Student: The target is a carboxypeptidase regulatory-like domain-containing protein from Sphingobacterium: MKKLVTLITFCLMYLFSFAQGNVEVKGKVTDENGQAIAKAEVVINNTTHTLTTNEKGEFSINLPEGKYVIKVSKLAYGTKRVVLEVVSDTQVDVSLEKIKRSKTSRA

The starting nanobody, numbered sequentially, is: QVQLVETGGGLVQPGGSLRLSCTASGFTFSDKDMTWYRQAPGKQRELVAVIDPSGSYRNYTDSVRGRFTISRDNTKNMVYLQMNSLKPEDTAVYYCNVFDSGSWGQGTQVTVSS

Computed backbone of the complex, before any changes:
Amino acid sequence: MKKLVTLITFCLMYLFSFAQGNVEVKGKVTDENGQAIAKAEVVINNTTHTLTTNEKGEFSINLPEGKYVIKVSKLAYGTKRVVLEVVSDTQVDVSLEKIKRSKTSRA
Amino acid sequence: QVQLVETGGGLVQPGGSLRLSCTASGFTFSDKDMTWYRQAPGKQRELVAVIDPSGSYRNYTDSVRGRFTISRDNTKNMVYLQMNSLKPEDTAVYYCNVFDSGSWGQGTQVTVSS
């Protein structure tokens, strides 16, 4: 009986510690007109996963509190990098601009 | 394989300066974002600065902004961190890395103490 209670208590403390150390980071990726960009690649430094935005341009990840670089890219758009300090539930809005052809290429 | 060698650390008084160097090999250096991290005793390794492949984008965490400058030399496969106005809270082992690599060098110790 005591070993089971001790094990349950340890698991609950671990869960509280994990939840206290991780926060939800939500993001939204749009173009210069405010329209959502789906399937944009989202890479966060020193993580094992690459994220992609959904059809609403959204992504979400749980991260420990800390300082991060988020790199967002999509084919035919530029890459945008945001340095961010995550201390509580965090919203990150990123706007990508379409790559424009150089008009000087005709010269 | 990715190899990273950090040098340039040392003991310095508050307000002093140091320049860290990182020699990188085992990947196409000129195509990669490079980062500096630091780890103080008993703390998690934390981001310090990031630089893109061309060097045109550079950014920093708020605690070092205006005091530290990241730069790179793609002809030598090197990344640098110029650290000015050093404070005791900058004391840490400093590491460079490729943006999303899991490989680490041994780091270089920076100690800021009077």

Tutor: Every effect described here rests on how a model rates a predicted interface, so structures and outcomes alike are computed, not measured.

Student: What does phenylalanine do in place of the nanobody's Asp100, a CDR3 residue that grazes the target's Asn46?

Tutor: The variant is expected to be a much weaker binder than the starting design, our baseline. It has no reliable placement on the target. Perhaps this polar edge suits an acid better than a greasy ring.

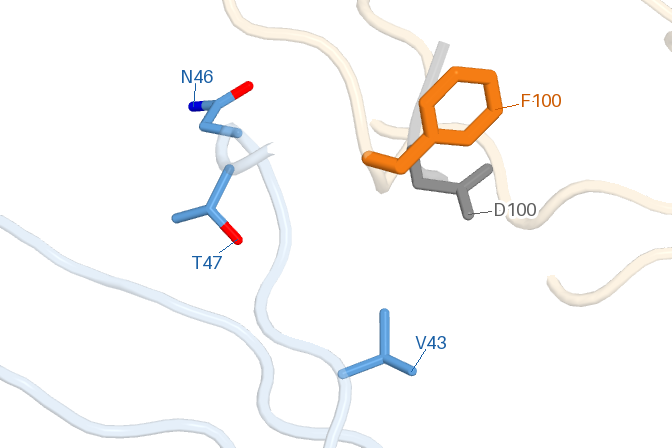
Phenylalanine (orange) replaces the nanobody's Asp100 (gray) near target Val43, Asn46 and Thr47 (blue). Throughout, dashed lines are the polar contacts of just the one model drawn; some don't hold up in repeat predictions, and the text doesn't count them.

Student: And tryptophan in place of Phe99? That CDR3 residue rests against target Val43, Ile44, Asn45, Val69 and Lys71, with a backbone hydrogen bond to Asn46.

Tutor: A far weaker binder is expected, with no dependable pose. The larger ring may not fit.

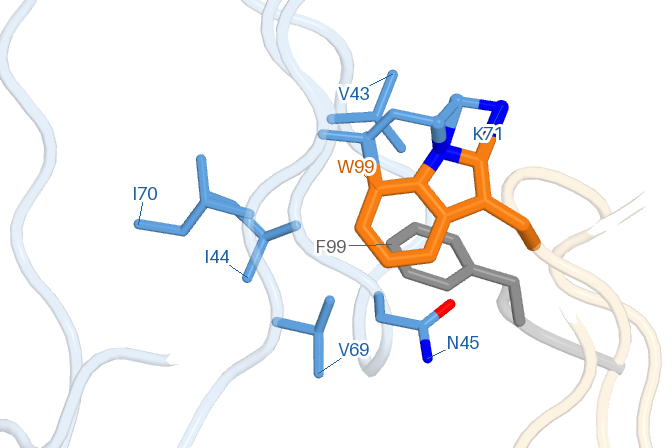
Tryptophan replaces Phe99 near target Val43, Val69 and Lys71.

Student: What about lysine in place of Asp31, in CDR1, which has no lasting contact with the target?

Tutor: This is expected to be a stronger binder, and it becomes the baseline. The lysine makes no lasting contact either, so the contacts don't explain the gain.

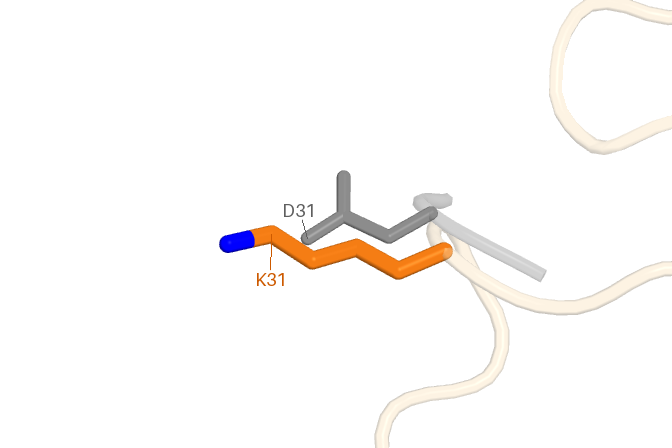
Lysine replaces Asp31, with no target residue close enough to draw.

Student: Suppose glutamine goes in place of Phe99, whose ring lies against the target's Val43 and Val69.

Tutor: We expect a much weaker binder, with no settled position. A polar amide is probably a poor cover for those valines.

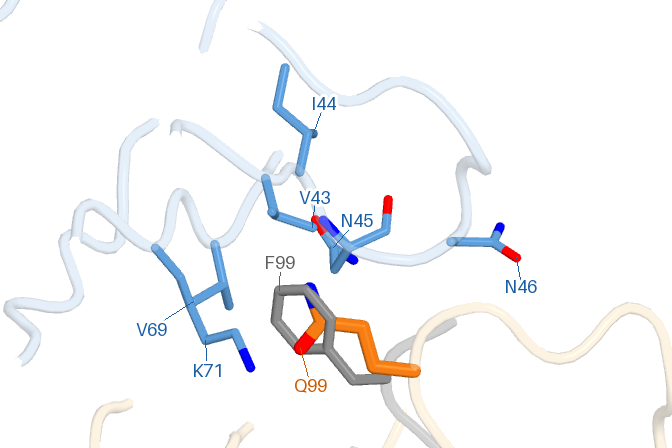
Glutamine replaces Phe99, overlaid on the earlier pose near target Val43, Val69 and Lys71.

Student: Asp33 in CDR1 forms salt bridges with target Lys71 and Arg81. What happens with proline in its place?

Tutor: The variant is expected to be a far weaker binder and docks unreliably. Proline cannot pair with those positive charges and may also distort the backbone.

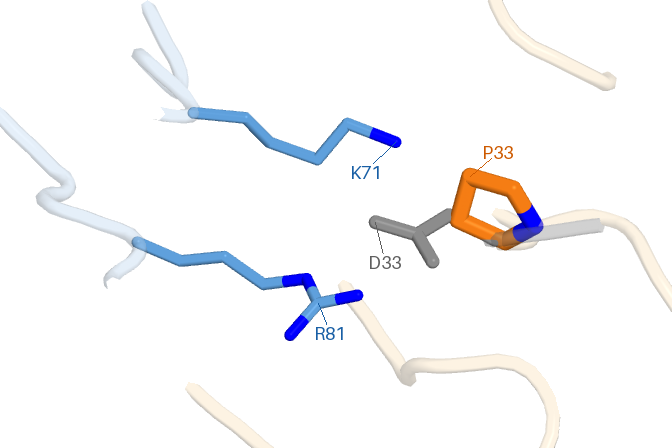
Proline replaces Asp33, overlaid on the earlier pose near target Lys71 and Arg81.

Student: How about arginine in place of both Pro53 and Tyr57 in CDR2? The proline brushes target Arg81, while the tyrosine leans on it and hydrogen-bonds to its backbone.

Tutor: A much weaker binder is expected, and no convincing complex emerges. Added positive charge could repel Arg81, though neither replacement can be blamed individually.

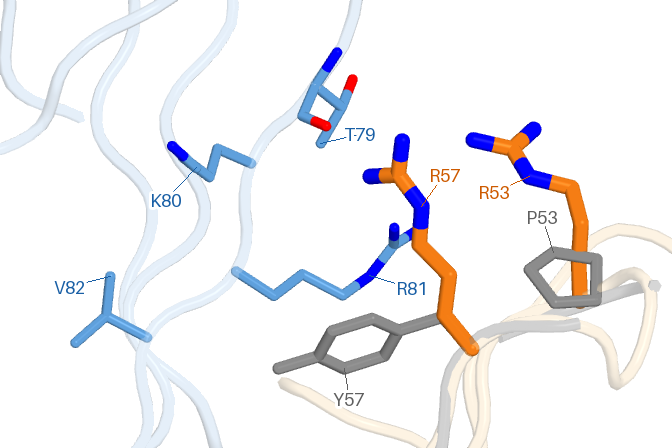
Arginines replace Pro53 and Tyr57, overlaid on the earlier pose near target Thr79, Lys80 and Arg81.

Student: What about glutamine in place of Tyr57, beside target Arg81, with glutamate in place of Asp100, which skims target Asn46 and Thr47?

Tutor: That is expected to be a stronger binder, and both replacements join the baseline. Gln57 keeps the Arg81 contacts and adds a hydrogen bond to the target's Thr79 backbone, while Glu100 touches only lightly. The nanobody's Leu47 also reaches target Val83, and its Asp52 meets Arg81. An amide plausibly suits that exposed backbone, but this variant cannot divide the credit.

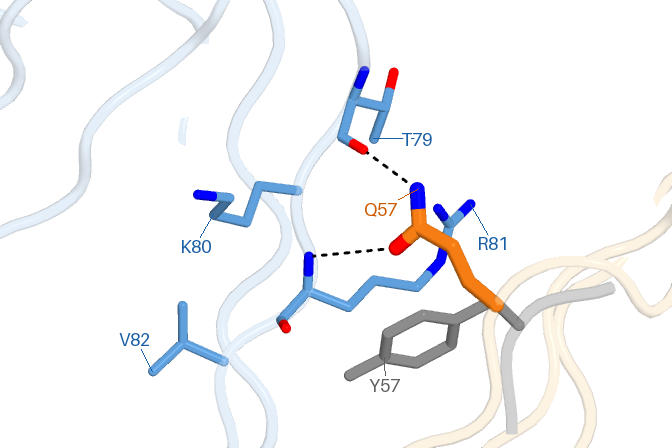
Glutamine replaces Tyr57 near target Thr79, Lys80, Arg81 and Val82.

Student: And arginine in place of Ser101, at the fringe of target Asn46?

Tutor: It is expected to be about as strong a binder, so the baseline stays. The arginine also only grazes Asn46. The nanobody's Asp62 gains contact with target Glu85, without evident benefit.

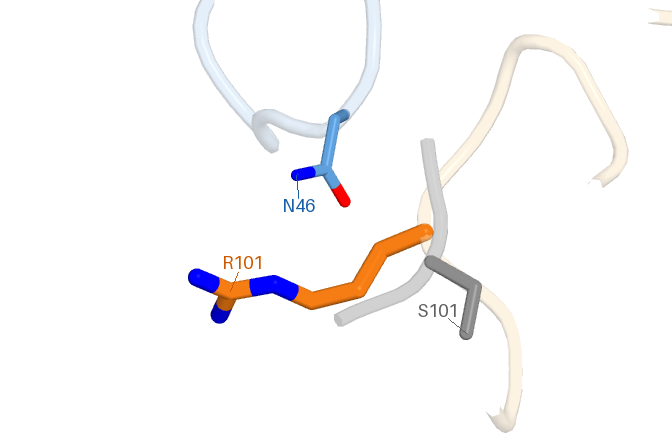
Arginine replaces Ser101 near target Asn46.

Student: Consider glutamate in place of Asp33, the partner of target Lys71 and Arg81, plus leucine in place of Glu100, near target Asn46 and Thr47.

Tutor: The expectation is a far weaker binder, with no trustworthy pose. The longer acid may misalign the salt bridges, or leucine may suit the polar edge poorly. Either could be responsible.

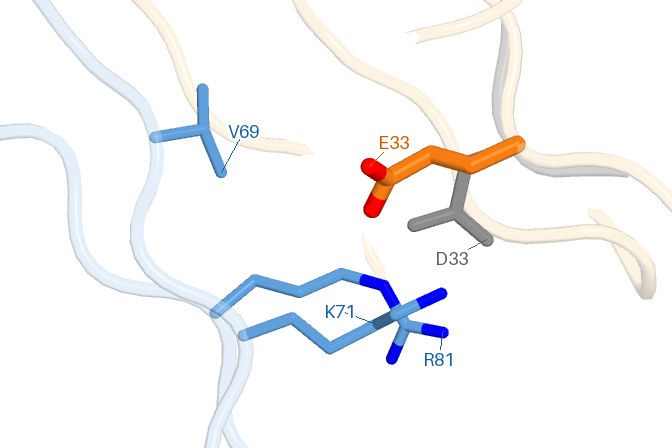
Glutamate replaces Asp33, overlaid on the earlier pose near target Val69, Lys71 and Arg81.

Student: Asn59 in CDR2 hydrogen-bonds to the target's Arg81 backbone, and Gly102 in CDR3 has no regular contact. What about serine in place of Asn59 and isoleucine in place of Gly102?

Tutor: Together they are expected to make a weaker binder. Ser59 keeps the bond and touches target Val83, while Ile102 stays out of contact. Phe99 loses its backbone bond to target Asn46. Isoleucine might reshape CDR3, but the two effects cannot be separated.

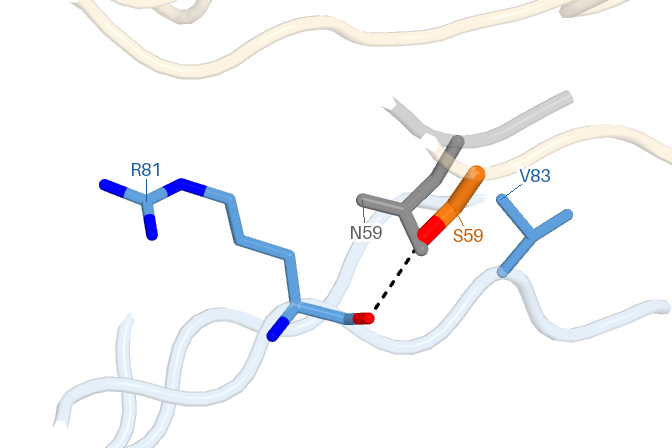
Serine replaces Asn59 near target Arg81 and Val83.

Student: What if aspartate goes back in place of Glu100, which brushes target Asn46 and Thr47?

Tutor: The variant is expected to be a weaker binder. Aspartate holds no consistent contact, suggesting that glutamate's extra reach helps and contributed to the earlier joint gain.

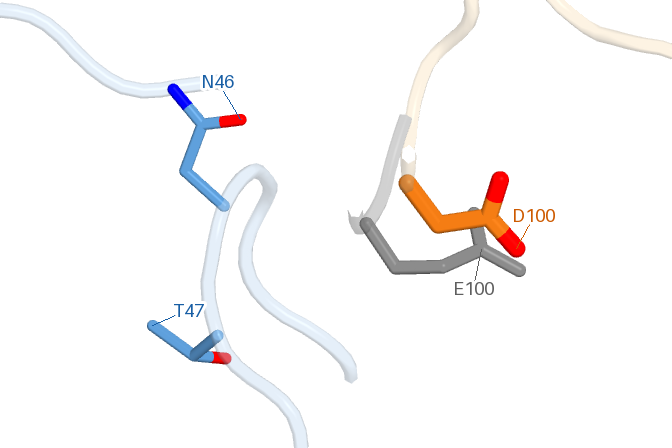
Aspartate replaces Glu100 near target Asn46 and Thr47.

Student: And arginine in place of Glu100, beside that same target loop?

Tutor: Expect a much weaker binder. The arginine lies against target Val43 and Thr48, and hydrogen-bonds to Thr50 and the backbone of Thr47, Thr48 and His49. However, the nanobody shifts, so these contacts probably come at the expense of the overall fit.

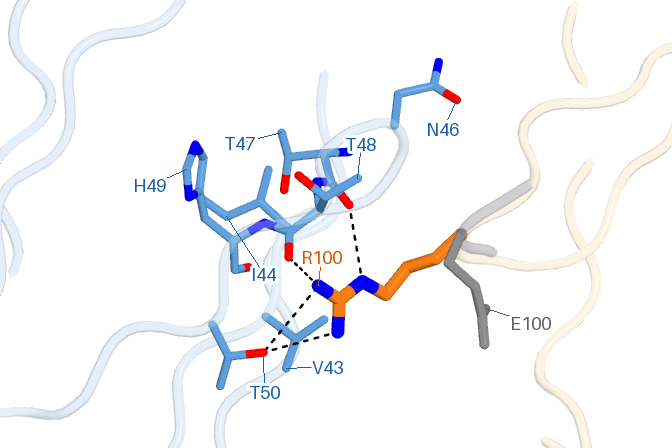
Arginine replaces Glu100 near target Val43, Thr47, Thr48, His49 and Thr50.

Student: How does phenylalanine fare in place of Asn59, with its hydrogen bond to the target's Arg81 backbone?

Tutor: It is expected to give a weaker binder. The ring rests on Arg81 and Val83 but cannot make that bond. Other contacts vanish too: Leu47 with target Val83, Asp52 with Arg81, and Gln57 with Thr79. Its bulk may displace its neighbors.

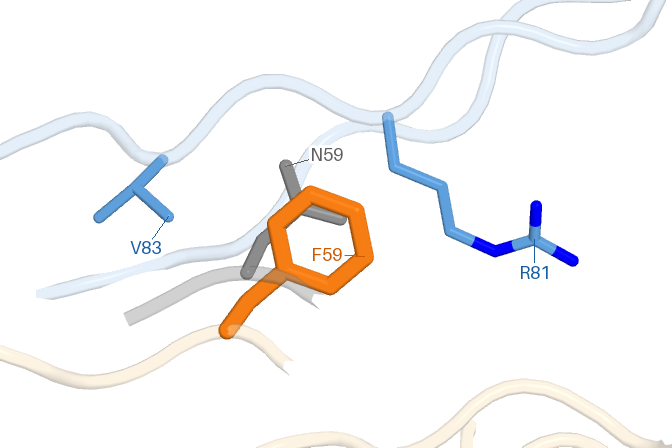
Phenylalanine replaces Asn59 near target Arg81 and Val83.

Student: What about tyrosine in place of Phe99, against target Val43, Val69 and Lys71?

Tutor: A far weaker binder is expected, with no reliable docking. Only a hydroxyl is added, which suggests a site with little room or little tolerance for polarity.

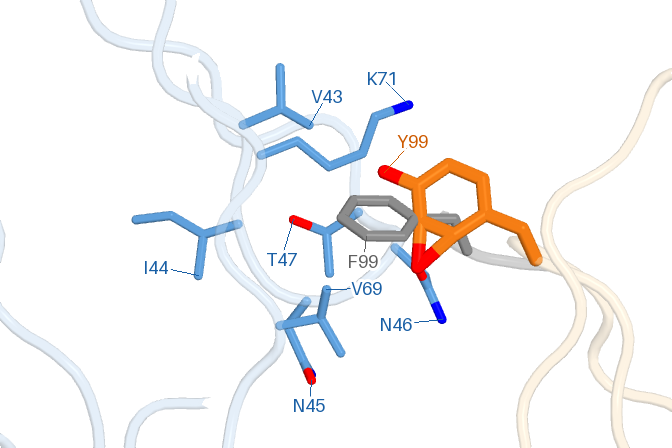
Tyrosine replaces Phe99 near target Val43, Val69 and Lys71.

Student: And methionine in place of Phe99, whose contacts also include target Ile44 and Asn45?

Tutor: This is expected to be a weaker binder. Methionine keeps the contacts except Ile44, and Glu100 gains a salt bridge to target Lys71. A flexible hydrophobic chain seems to fill the site less well than the flat ring.

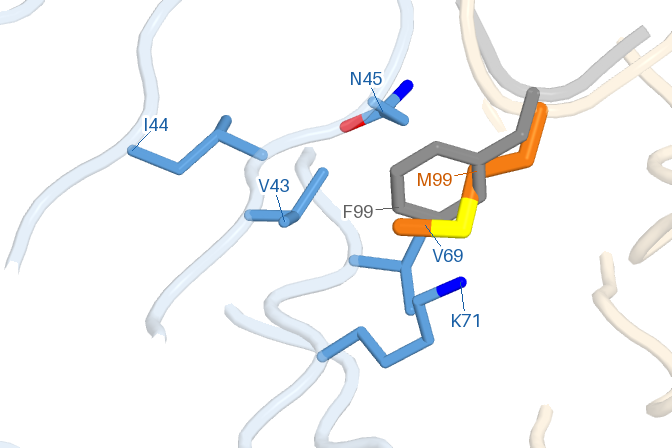
Methionine replaces Phe99 near target Val43, Ile44, Val69 and Lys71.

Student: Suppose aspartate goes in place of Asn59, which bonds to the target's Arg81 backbone.

Tutor: The variant is expected to be a stronger binder and becomes the baseline. Asp59 instead touches target Val83 and hydrogen-bonds to its backbone. In the framework, Tyr37 gains a bond to target Asn46, and Thr61 and Asp62 reach Glu85, although Phe99 loses its backbone bond to Asn46. A compact acid may suit both the strand's backbone and this positively charged face.

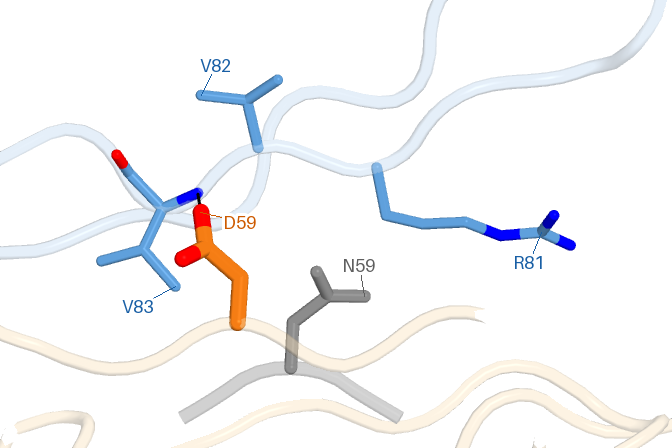
Aspartate replaces Asn59 near target Arg81, Val82 and Val83.

Student: What about asparagine in place of Phe99, which now contacts target Val43, Val69 and Lys71 and bonds to Asn45 through its backbone?

Tutor: A much weaker binder is expected. Asn99 merely skims target Asn46, Tyr37 loses its bonds to Asn45 and Asn46, and Leu47 leaves Lys67. A small polar side chain probably cannot anchor this patch.

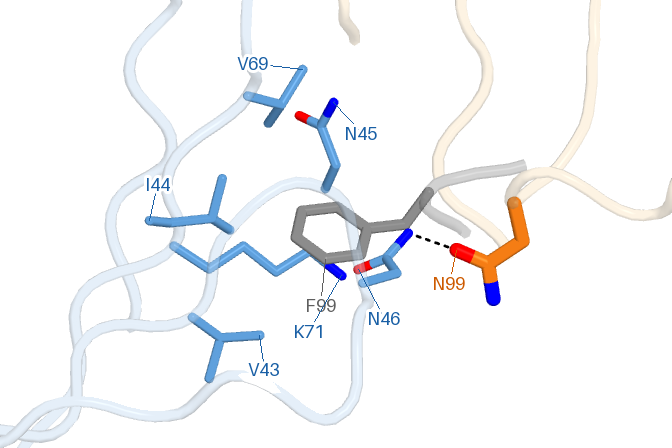
Asparagine replaces Phe99 near target Val43, Asn46, Val69 and Lys71.

Student: Which design is best overall?

Tutor: The one carrying Lys31, Gln57, Asp59 and Glu100, expected to be a far stronger binder than the start: QVQLVETGGGLVQPGGSLRLSCTASGFTFSKKDMTWYRQAPGKQRELVAVIDPSGSQRDYTDSVRGRFTISRDNTKNMVYLQMNSLKPEDTAVYYCNVFESGSWGQGTQVTVSS

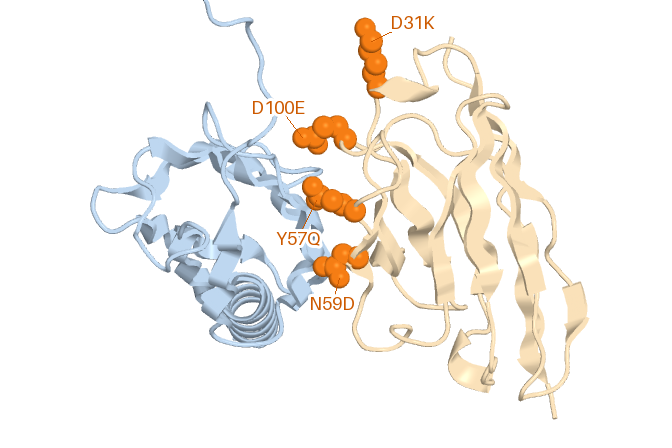
The final complex shows the target in pale blue, the nanobody in pale orange and the changed side chains as orange spheres.

Student: So what does this target want from a binder?

Tutor: The predictions favor phenylalanine at nanobody position 99, over target Val43 and Val69, and aspartate at 33, paired with Lys71 and Arg81. Along the target's Thr79 to Val83 stretch, they favor side chains that hydrogen-bond to backbone, with glutamine at 57 and aspartate at 59. Glutamate suits position 100, beside the target's Asn45 and Asn46, and lysine is preferred at 31 for unclear reasons.

The framework contributes contacts too, though no variant changes it: Tyr37 bonds to target Asn45 and Asn46, Glu46 pairs with Lys67, and Leu47 and CDR2's Val50 cover Val69.

The predictions argue against larger, polar or flexible substitutes at 99, proline at 33, phenylalanine at 59 or 100, and arginine at 100 or at 53 and 57 together.